# Antibody Fv designs against a molybdopterin converting factor

Target, molybdopterin converting factor from Planctomycetia: MKILVINNDGGGFADYVDVADGTTVAQLFERQIGATKPSHYLIRVNRQPCPADQVLREGDRISITPTKIEGAKS

Starting Fv, numbered sequentially along each chain: VH: QVQLVQSGAEVKKPGASVKLSCKASGYTFTRYNIHWVRQAPGQSLEWLGWIKPKNGKTQYSQKFQDRVTITRDTSARTSYMELSSLRSGDTAVYFCARGDLSTYLFALAYWGKGTLVTVSS VL: DIQMTQSPDSLAVSLGERATINCKSSQSLYQDDIERNLLAWYQQKPGQPPKVLIYWGSNRASGVPDRFSASGSGTDFTLTISSLQAADVAVYYCHQAQRGPWTFGQGTKVEIK

All structures and changes in binding below came from computation, not measurement.

## Design 1: heavy-chain Gln59Leu and Tyr104Phe, light-chain Asp32Thr

In the starting Fv, the initial reference, heavy-chain Gln59 packed on target Phe13 and hydrogen-bonded to Asp15, while Tyr104 grazed target Gly11. Light-chain Asp32 formed a salt bridge with target Arg61. With these edits, the binder was predicted to underperform the reference by far. No reliable pose emerged; each edit removed a polar group, so lost polar pairing may have contributed.

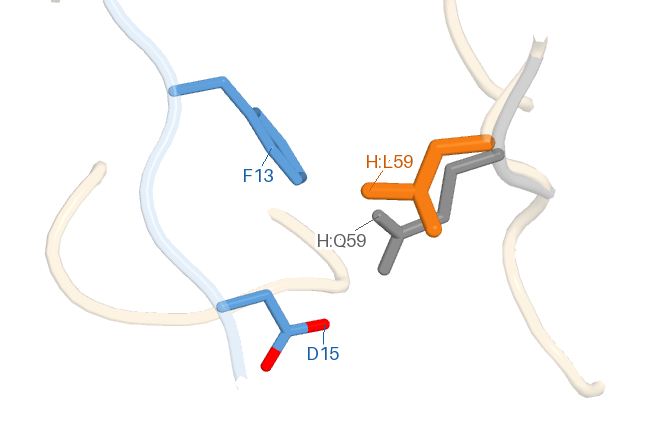
Heavy-chain Gln59Leu, overlaid on the reference pose, near target Phe13 and Asp15 (old side chain gray, new orange, target blue). Only one of the repeated predictions is pictured each time, with dashes for its possible hydrogen bonds; the discussion ignores those that don't recur across predictions.

## Design 2: heavy-chain Asn55Ser and Phe106Tyr, light-chain Asp33Glu

Heavy-chain Asn55 brushed target residues 32–34, and Phe106, in CDR-H3, lay against target Gly12 and Phe13. Light-chain Asp33 contacted target Ile6, Arg44 and Arg61. Engineered into the reference, the edits tightened predicted binding, and this design became the reference. Tyr106 kept its packing and added a hydrogen bond to target Asn8. Glu33 gave up target Arg44 but hydrogen-bonded to Ser63. The added hydroxyl and longer acid may both have helped by reaching polar partners.

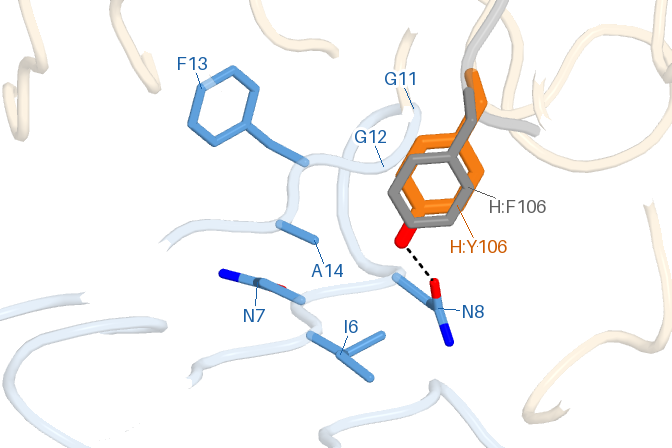
Heavy-chain Phe106Tyr with target Asn8, Gly12 and Phe13.

## Design 3: heavy-chain Leu105Thr and Tyr106Trp, light-chain Gln98Phe

Heavy-chain Leu105 packed on target Gly11, to which Tyr106 made a backbone hydrogen bond. Light-chain Gln98 barely reached target Ala14. The edits were a large predicted loss for binding. Trp106 touched more of the target, but neither it nor Thr105 held Gly11, suggesting that extra bulk could not replace a close fit to this loop.

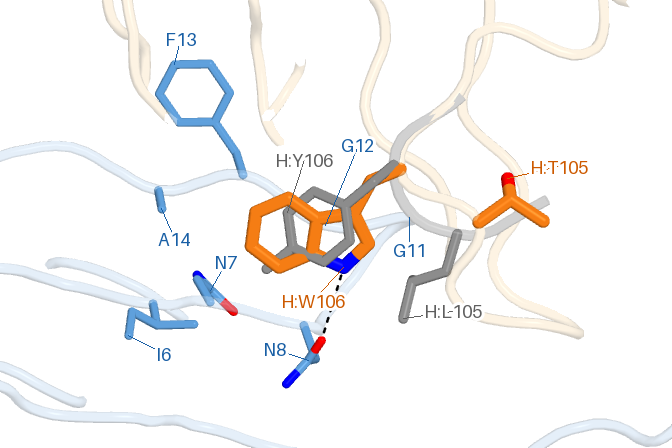
Heavy-chain Tyr106Trp and Leu105Thr with target Asn8 and Gly11–Ala14.

## Design 4: heavy-chain Lys54Ser and Gln59Lys, light-chain Arg99Met

Heavy-chain Lys54 had no stable contact, Gln59 bonded to target Asp15, and light-chain Arg99 packed on target Leu4. So edited, the binder fell far below the reference in predicted binding. Lys59 formed a salt bridge with target Asp15, and Met99 moved to target Tyr16. Heavy-chain Asn33 lost a hydrogen bond to target Gly10; the new charge pair apparently did not offset such changes.

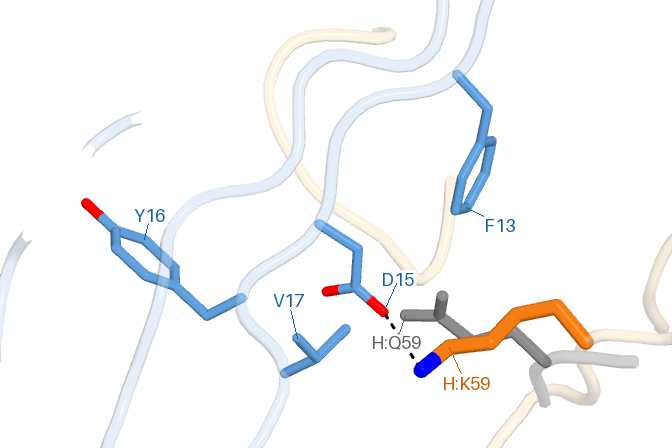
Heavy-chain Gln59Lys with target Phe13 and Asp15.

## Design 5: heavy-chain Asn33Thr, Lys52Tyr and Gln59Phe

Asn33, in CDR-H1, bonded to and packed on target Gly10. In CDR-H2, Lys52 paired with target Asp9 and Gln59 with target Asp15. These edits greatly loosened predicted binding. Thr33 kept the hydrogen bonds without the packing, Tyr52 replaced a salt bridge with a hydrogen bond, and Phe59 only packed. Both target carboxylates plausibly lost better-suited partners.

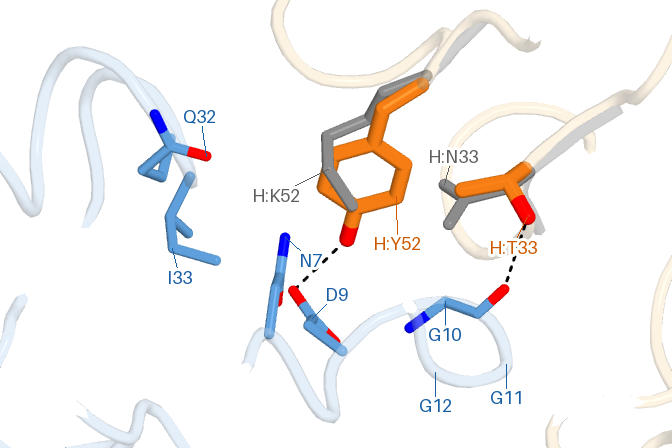
Heavy-chain Lys52Tyr and Asn33Thr with target Asp9 and Gly10.

## Design 6: heavy-chain Ser102Tyr, Leu105Phe and Tyr106Ile

Within CDR-H3, Ser102 made no lasting contact, Leu105 rested on target Gly11, and Tyr106 spanned target Asn8 and Gly11–Phe13. The combination was a large predicted loss and gave no dependable pose. Isoleucine lacks tyrosine's ring and hydroxyl, a possible cause that was not isolated.

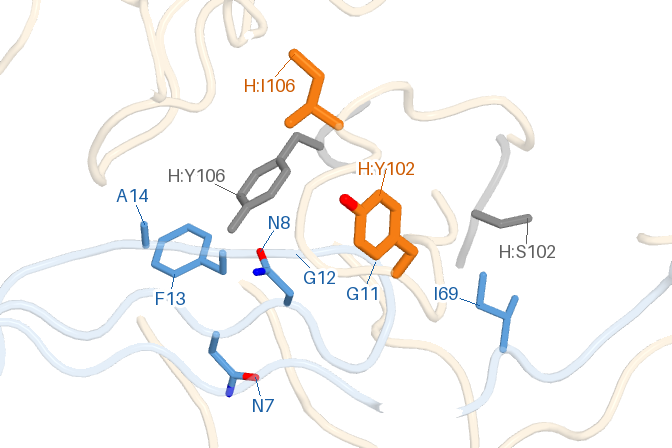
Heavy-chain Ser102Tyr and Tyr106Ile, overlaid on the reference pose, with target Asn8, Phe13 and Ile69.

## Design 7: heavy-chain Asn33Tyr and Leu101Asp, light-chain Gln98Ser

Heavy-chain Asn33 and Leu101 both packed on target Gly10, and light-chain Gln98 skimmed target Ala14. With these edits, the binder was predicted to underperform the reference. Tyr33 reached target Asn7 and Phe13, but neither heavy-chain replacement packed on Gly10, and light-chain Asp32 lost its salt bridge to target Arg61. These losses probably outweighed the new contacts, which included a salt bridge from heavy-chain Arg31 to target Asp9.

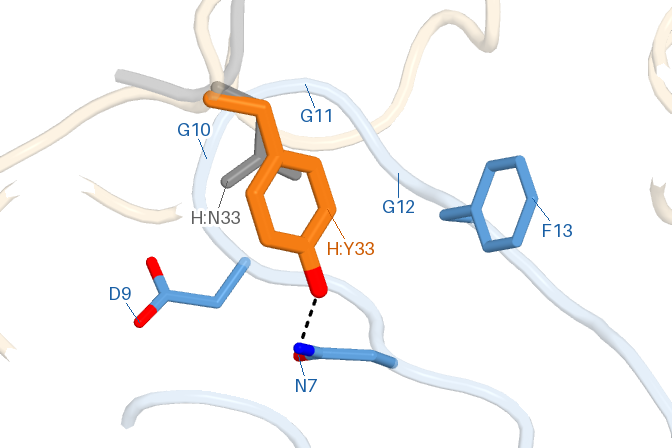
Heavy-chain Asn33Tyr with target Asn7, Gly10 and Phe13.

## Design 8: heavy-chain Leu101Ile, Ser102Leu and Tyr106Lys

Leu101 lay on target Gly10, Ser102 had no steady partner, and Tyr106 covered target Gly12 and Phe13. Introduced into the reference, the edits sharply weakened predicted binding, leaving the pose uncertain. A flexible, charged lysine may have been a poor substitute for a flat ring on this uncharged patch.

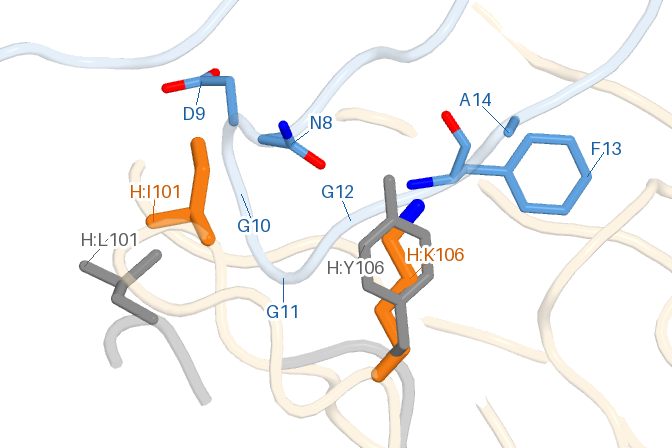
Heavy-chain Tyr106Lys and Leu101Ile, overlaid on the reference pose, with target Gly10–Phe13.

## Design 9: heavy-chain Arg31Asp and Tyr106Trp, light-chain Glu33Asp

Heavy-chain Arg31 formed a salt bridge with target Glu70, and Tyr106 bonded to target Asn8. Light-chain Glu33 engaged target Ile6, Arg61 and Ser63. The set was a large predicted loss, with no trustworthy pose. Charge reversal near target Glu70 could have been repulsive, although the other edits also replaced residues introduced in design 2.

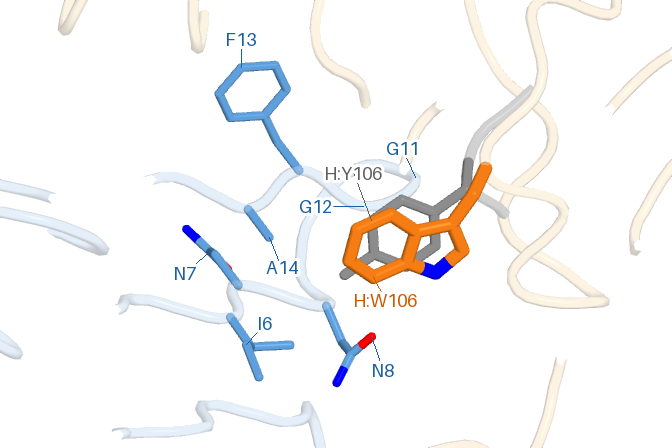
Heavy-chain Tyr106Trp with target Asn8, Gly12 and Phe13.

## Design 10: heavy-chain Lys54Arg and Leu105Tyr, light-chain Ile34Leu

Heavy-chain Lys54 lacked a steady contact, Leu105 packed on target Gly11, and light-chain Ile34 grazed target Asn8. With these edits, the binder was predicted to outperform the reference, which it replaced. Tyr105 made a backbone hydrogen bond to target Gly11, Leu34 packed on target Ile6, and Arg54 brushed target Ile33. Heavy-chain Tyr104 also settled on target Asn8 and Thr65, so a better-seated CDR-H3 may explain the gain.

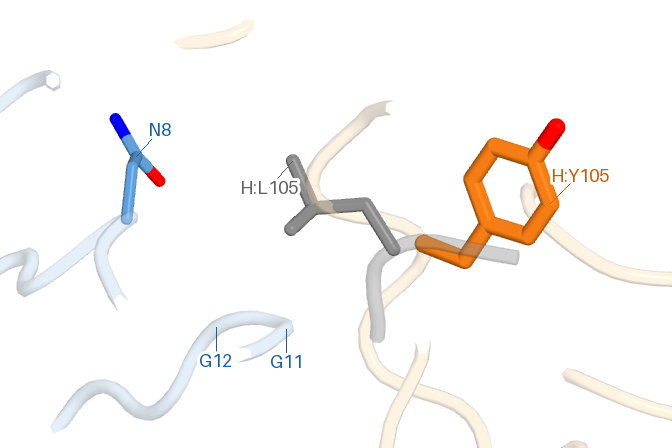
Heavy-chain Leu105Tyr with target Asn8, Gly11 and Gly12.

## Design 11: heavy-chain Gln59Arg, Asp100Tyr and Tyr106Thr

Gln59 contacted target Phe13 and Asp15, Asp100 lightly touched target Gly11, and Tyr106 bridged target Asn8 and Gly11–Phe13. Engineered into the reference, the edits greatly loosened predicted binding. No pose was reliable enough to show why, though threonine was probably too short to reproduce the tyrosine's contacts.

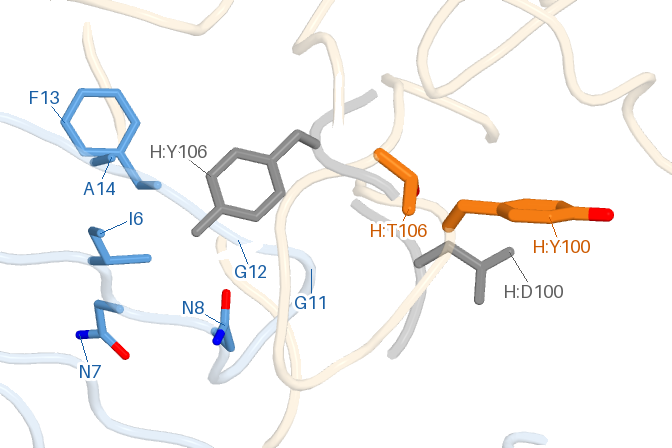
Heavy-chain Tyr106Thr and Asp100Tyr, overlaid on the reference pose, with target Asn8, Gly11 and Phe13.

## Design 12: heavy-chain Gly99Asn and Tyr104Ser, light-chain Gly100Asn

Heavy-chain Gly99 just reached target Gly10, and Tyr104 packed on target Asn8, Gly11 and Thr65. Light-chain Gly100 skirted target Phe13–Asp15. The edits were a large predicted loss. Asn100 engaged target Ala14 and Asp15, but Ser104 held no contact, the pose shifted, and heavy-chain Gln59 lost its bond to target Asp15. Filling glycine positions while removing a ring may have unseated the binder.

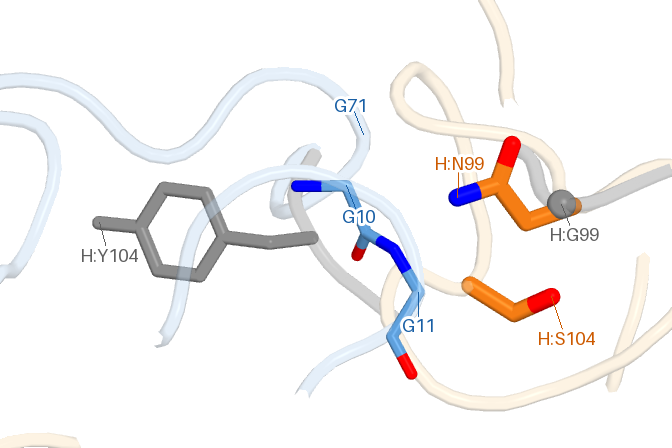
Heavy-chain Tyr104Ser and Gly99Asn with target Gly10 and Gly11, the reference binder overlaid on the new pose.

## Design 13: heavy-chain Asn33Arg, Trp50Met and Tyr106Met

Asn33 bonded to the backbone of target Asp9 and Gly10, while Trp50 and Tyr106 packed on target Phe13. With these edits, the binder was predicted to fall far short of the reference. Arg33 and Met50 contacted target Phe13, but Met106 lost its hydrogen bonds. The pose moved and salt bridges to target Asp9 and Glu70 broke, perhaps because flexible side chains positioned the target less well than rings.

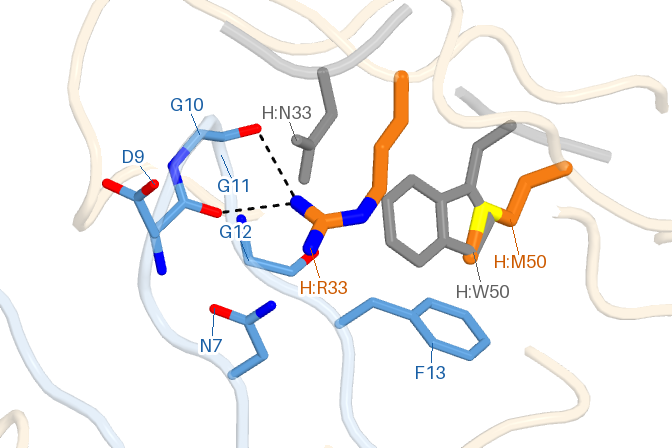
Heavy-chain Asn33Arg and Trp50Met with target Asp9, Gly10 and Phe13.

## Design 14: heavy-chain Asn33Thr, Gly99Ser and Tyr104Ser

Asn33 gripped target Asp9 and Gly10, Gly99 grazed Gly10, and Tyr104 rested on target Asn8, Gly11 and Thr65. Built into the reference, the edits strongly weakened predicted binding. Ser99 bonded to target Gly10, but Thr33 kept only part of the backbone pairing and Ser104 lost contact. Salt bridges to target Asp9 and Glu70 also disappeared, likely outweighing the added bond.

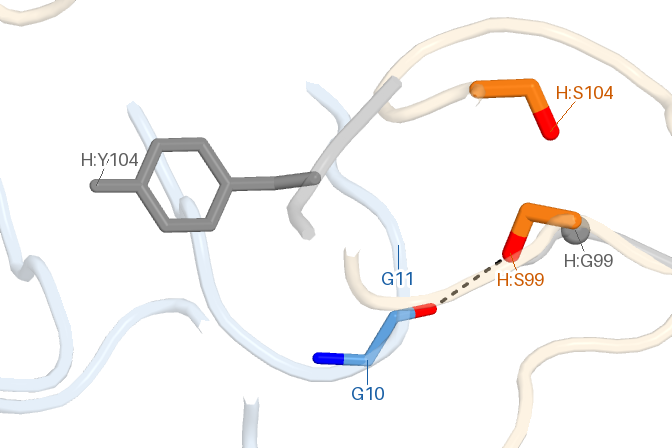
Heavy-chain Tyr104Ser and Gly99Ser with target Gly10 and Gly11, the reference binder overlaid on the new pose.

## Design 15: heavy-chain Gly99Tyr, Thr103Asn and Tyr104Phe

Gly99 and Thr103 lightly touched target Gly10 and Ile69, respectively, and Tyr104 packed on target Asn8, Gly11 and Thr65. This combination was a large predicted loss. Tyr99 pressed on target Gly10 and Gly11, the pose shifted, and neither Asn103 nor Phe104 held a contact. Crowding at position 99 or loss of the hydroxyl at 104 could have been responsible.

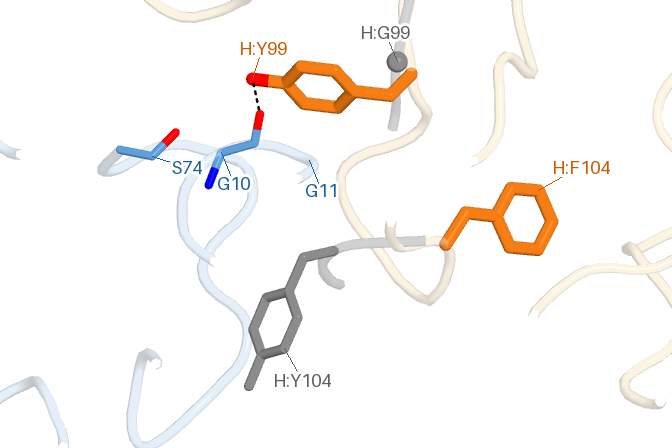
Heavy-chain Tyr104Phe and Gly99Tyr with target Gly10 and Gly11, the reference binder overlaid on the new pose.

## Design 16: heavy-chain Lys57Tyr, Leu101Gly and Ser102Asp

Lys57, in CDR-H2, packed on Gln32 of a target helix. Leu101 no longer had a steady contact, and Ser102 grazed target Ile69. With these edits, the binder was predicted to outperform the reference and was carried forward. Tyr57 packed on target Arg31 and Gln32 and hydrogen-bonded to the latter, while Gly101 and Asp102 made little or no contact. Heavy-chain Lys52 and Ser55 gained bonds to the target backbone. Firmer CDR-H2 contact plausibly outweighed light-chain packing lost at target Ile6 and Ser63.

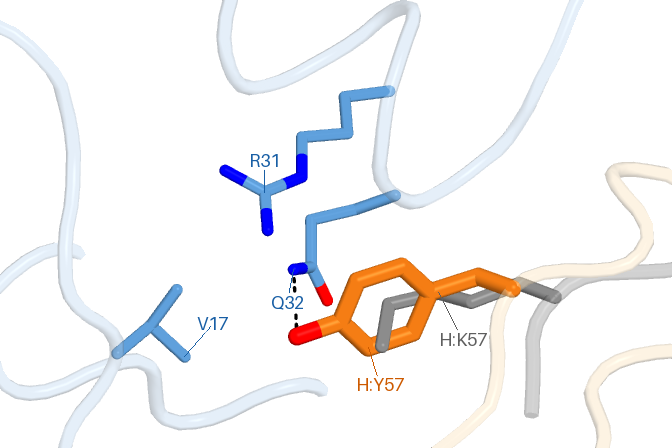
Heavy-chain Lys57Tyr with target Val17, Arg31 and Gln32.

## Final design and target preferences

Design 16, combining the edits of designs 2, 10 and 16, was the best overall. It had a confidently modelled interface and far better predicted binding than the starting Fv.

Final Fv: VH: QVQLVQSGAEVKKPGASVKLSCKASGYTFTRYNIHWVRQAPGQSLEWLGWIKPRSGYTQYSQKFQDRVTITRDTSARTSYMELSSLRSGDTAVYFCARGDGDTYYYALAYWGKGTLVTVSS VL: DIQMTQSPDSLAVSLGERATINCKSSQSLYQDELERNLLAWYQQKPGQPPKVLIYWGSNRASGVPDRFSASGSGTDFTLTISSLQAADVAVYYCHQAQRGPWTFGQGTKVEIK

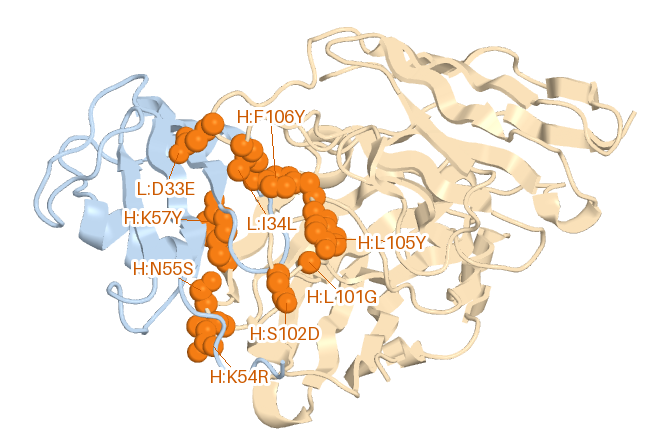
The final complex, with the target pale blue, the binder pale orange and side chains differing from the start as orange spheres.

The predictions favored close backbone pairing with the target's Asn8–Gly12 loop, through heavy-chain Asn33, Tyr105 and Tyr106, with Tyr104 packed alongside. They also favored rings around target Phe13: heavy-chain His35, Trp47, Trp50 and Tyr106, and light-chain Trp102.

Around this core, the preferred side chains were polar and matched to their partners. Heavy-chain Lys52, Arg54 and Gln59 met target Asp9, Glu70 and Asp15, respectively, and Tyr57 offered the helix both a ring and a hydrogen bond. Acids at light-chain positions 32 and 33 paired with target Arg61, the former also with Arg47.

Because edits came in groups, individual effects remained inferences. The predictions nonetheless favored keeping heavy-chain Asn33, Gln59, Tyr104 and Tyr106, and avoiding any side chain at heavy-chain Gly99, where added contacts came only in designs with much weaker computed binding.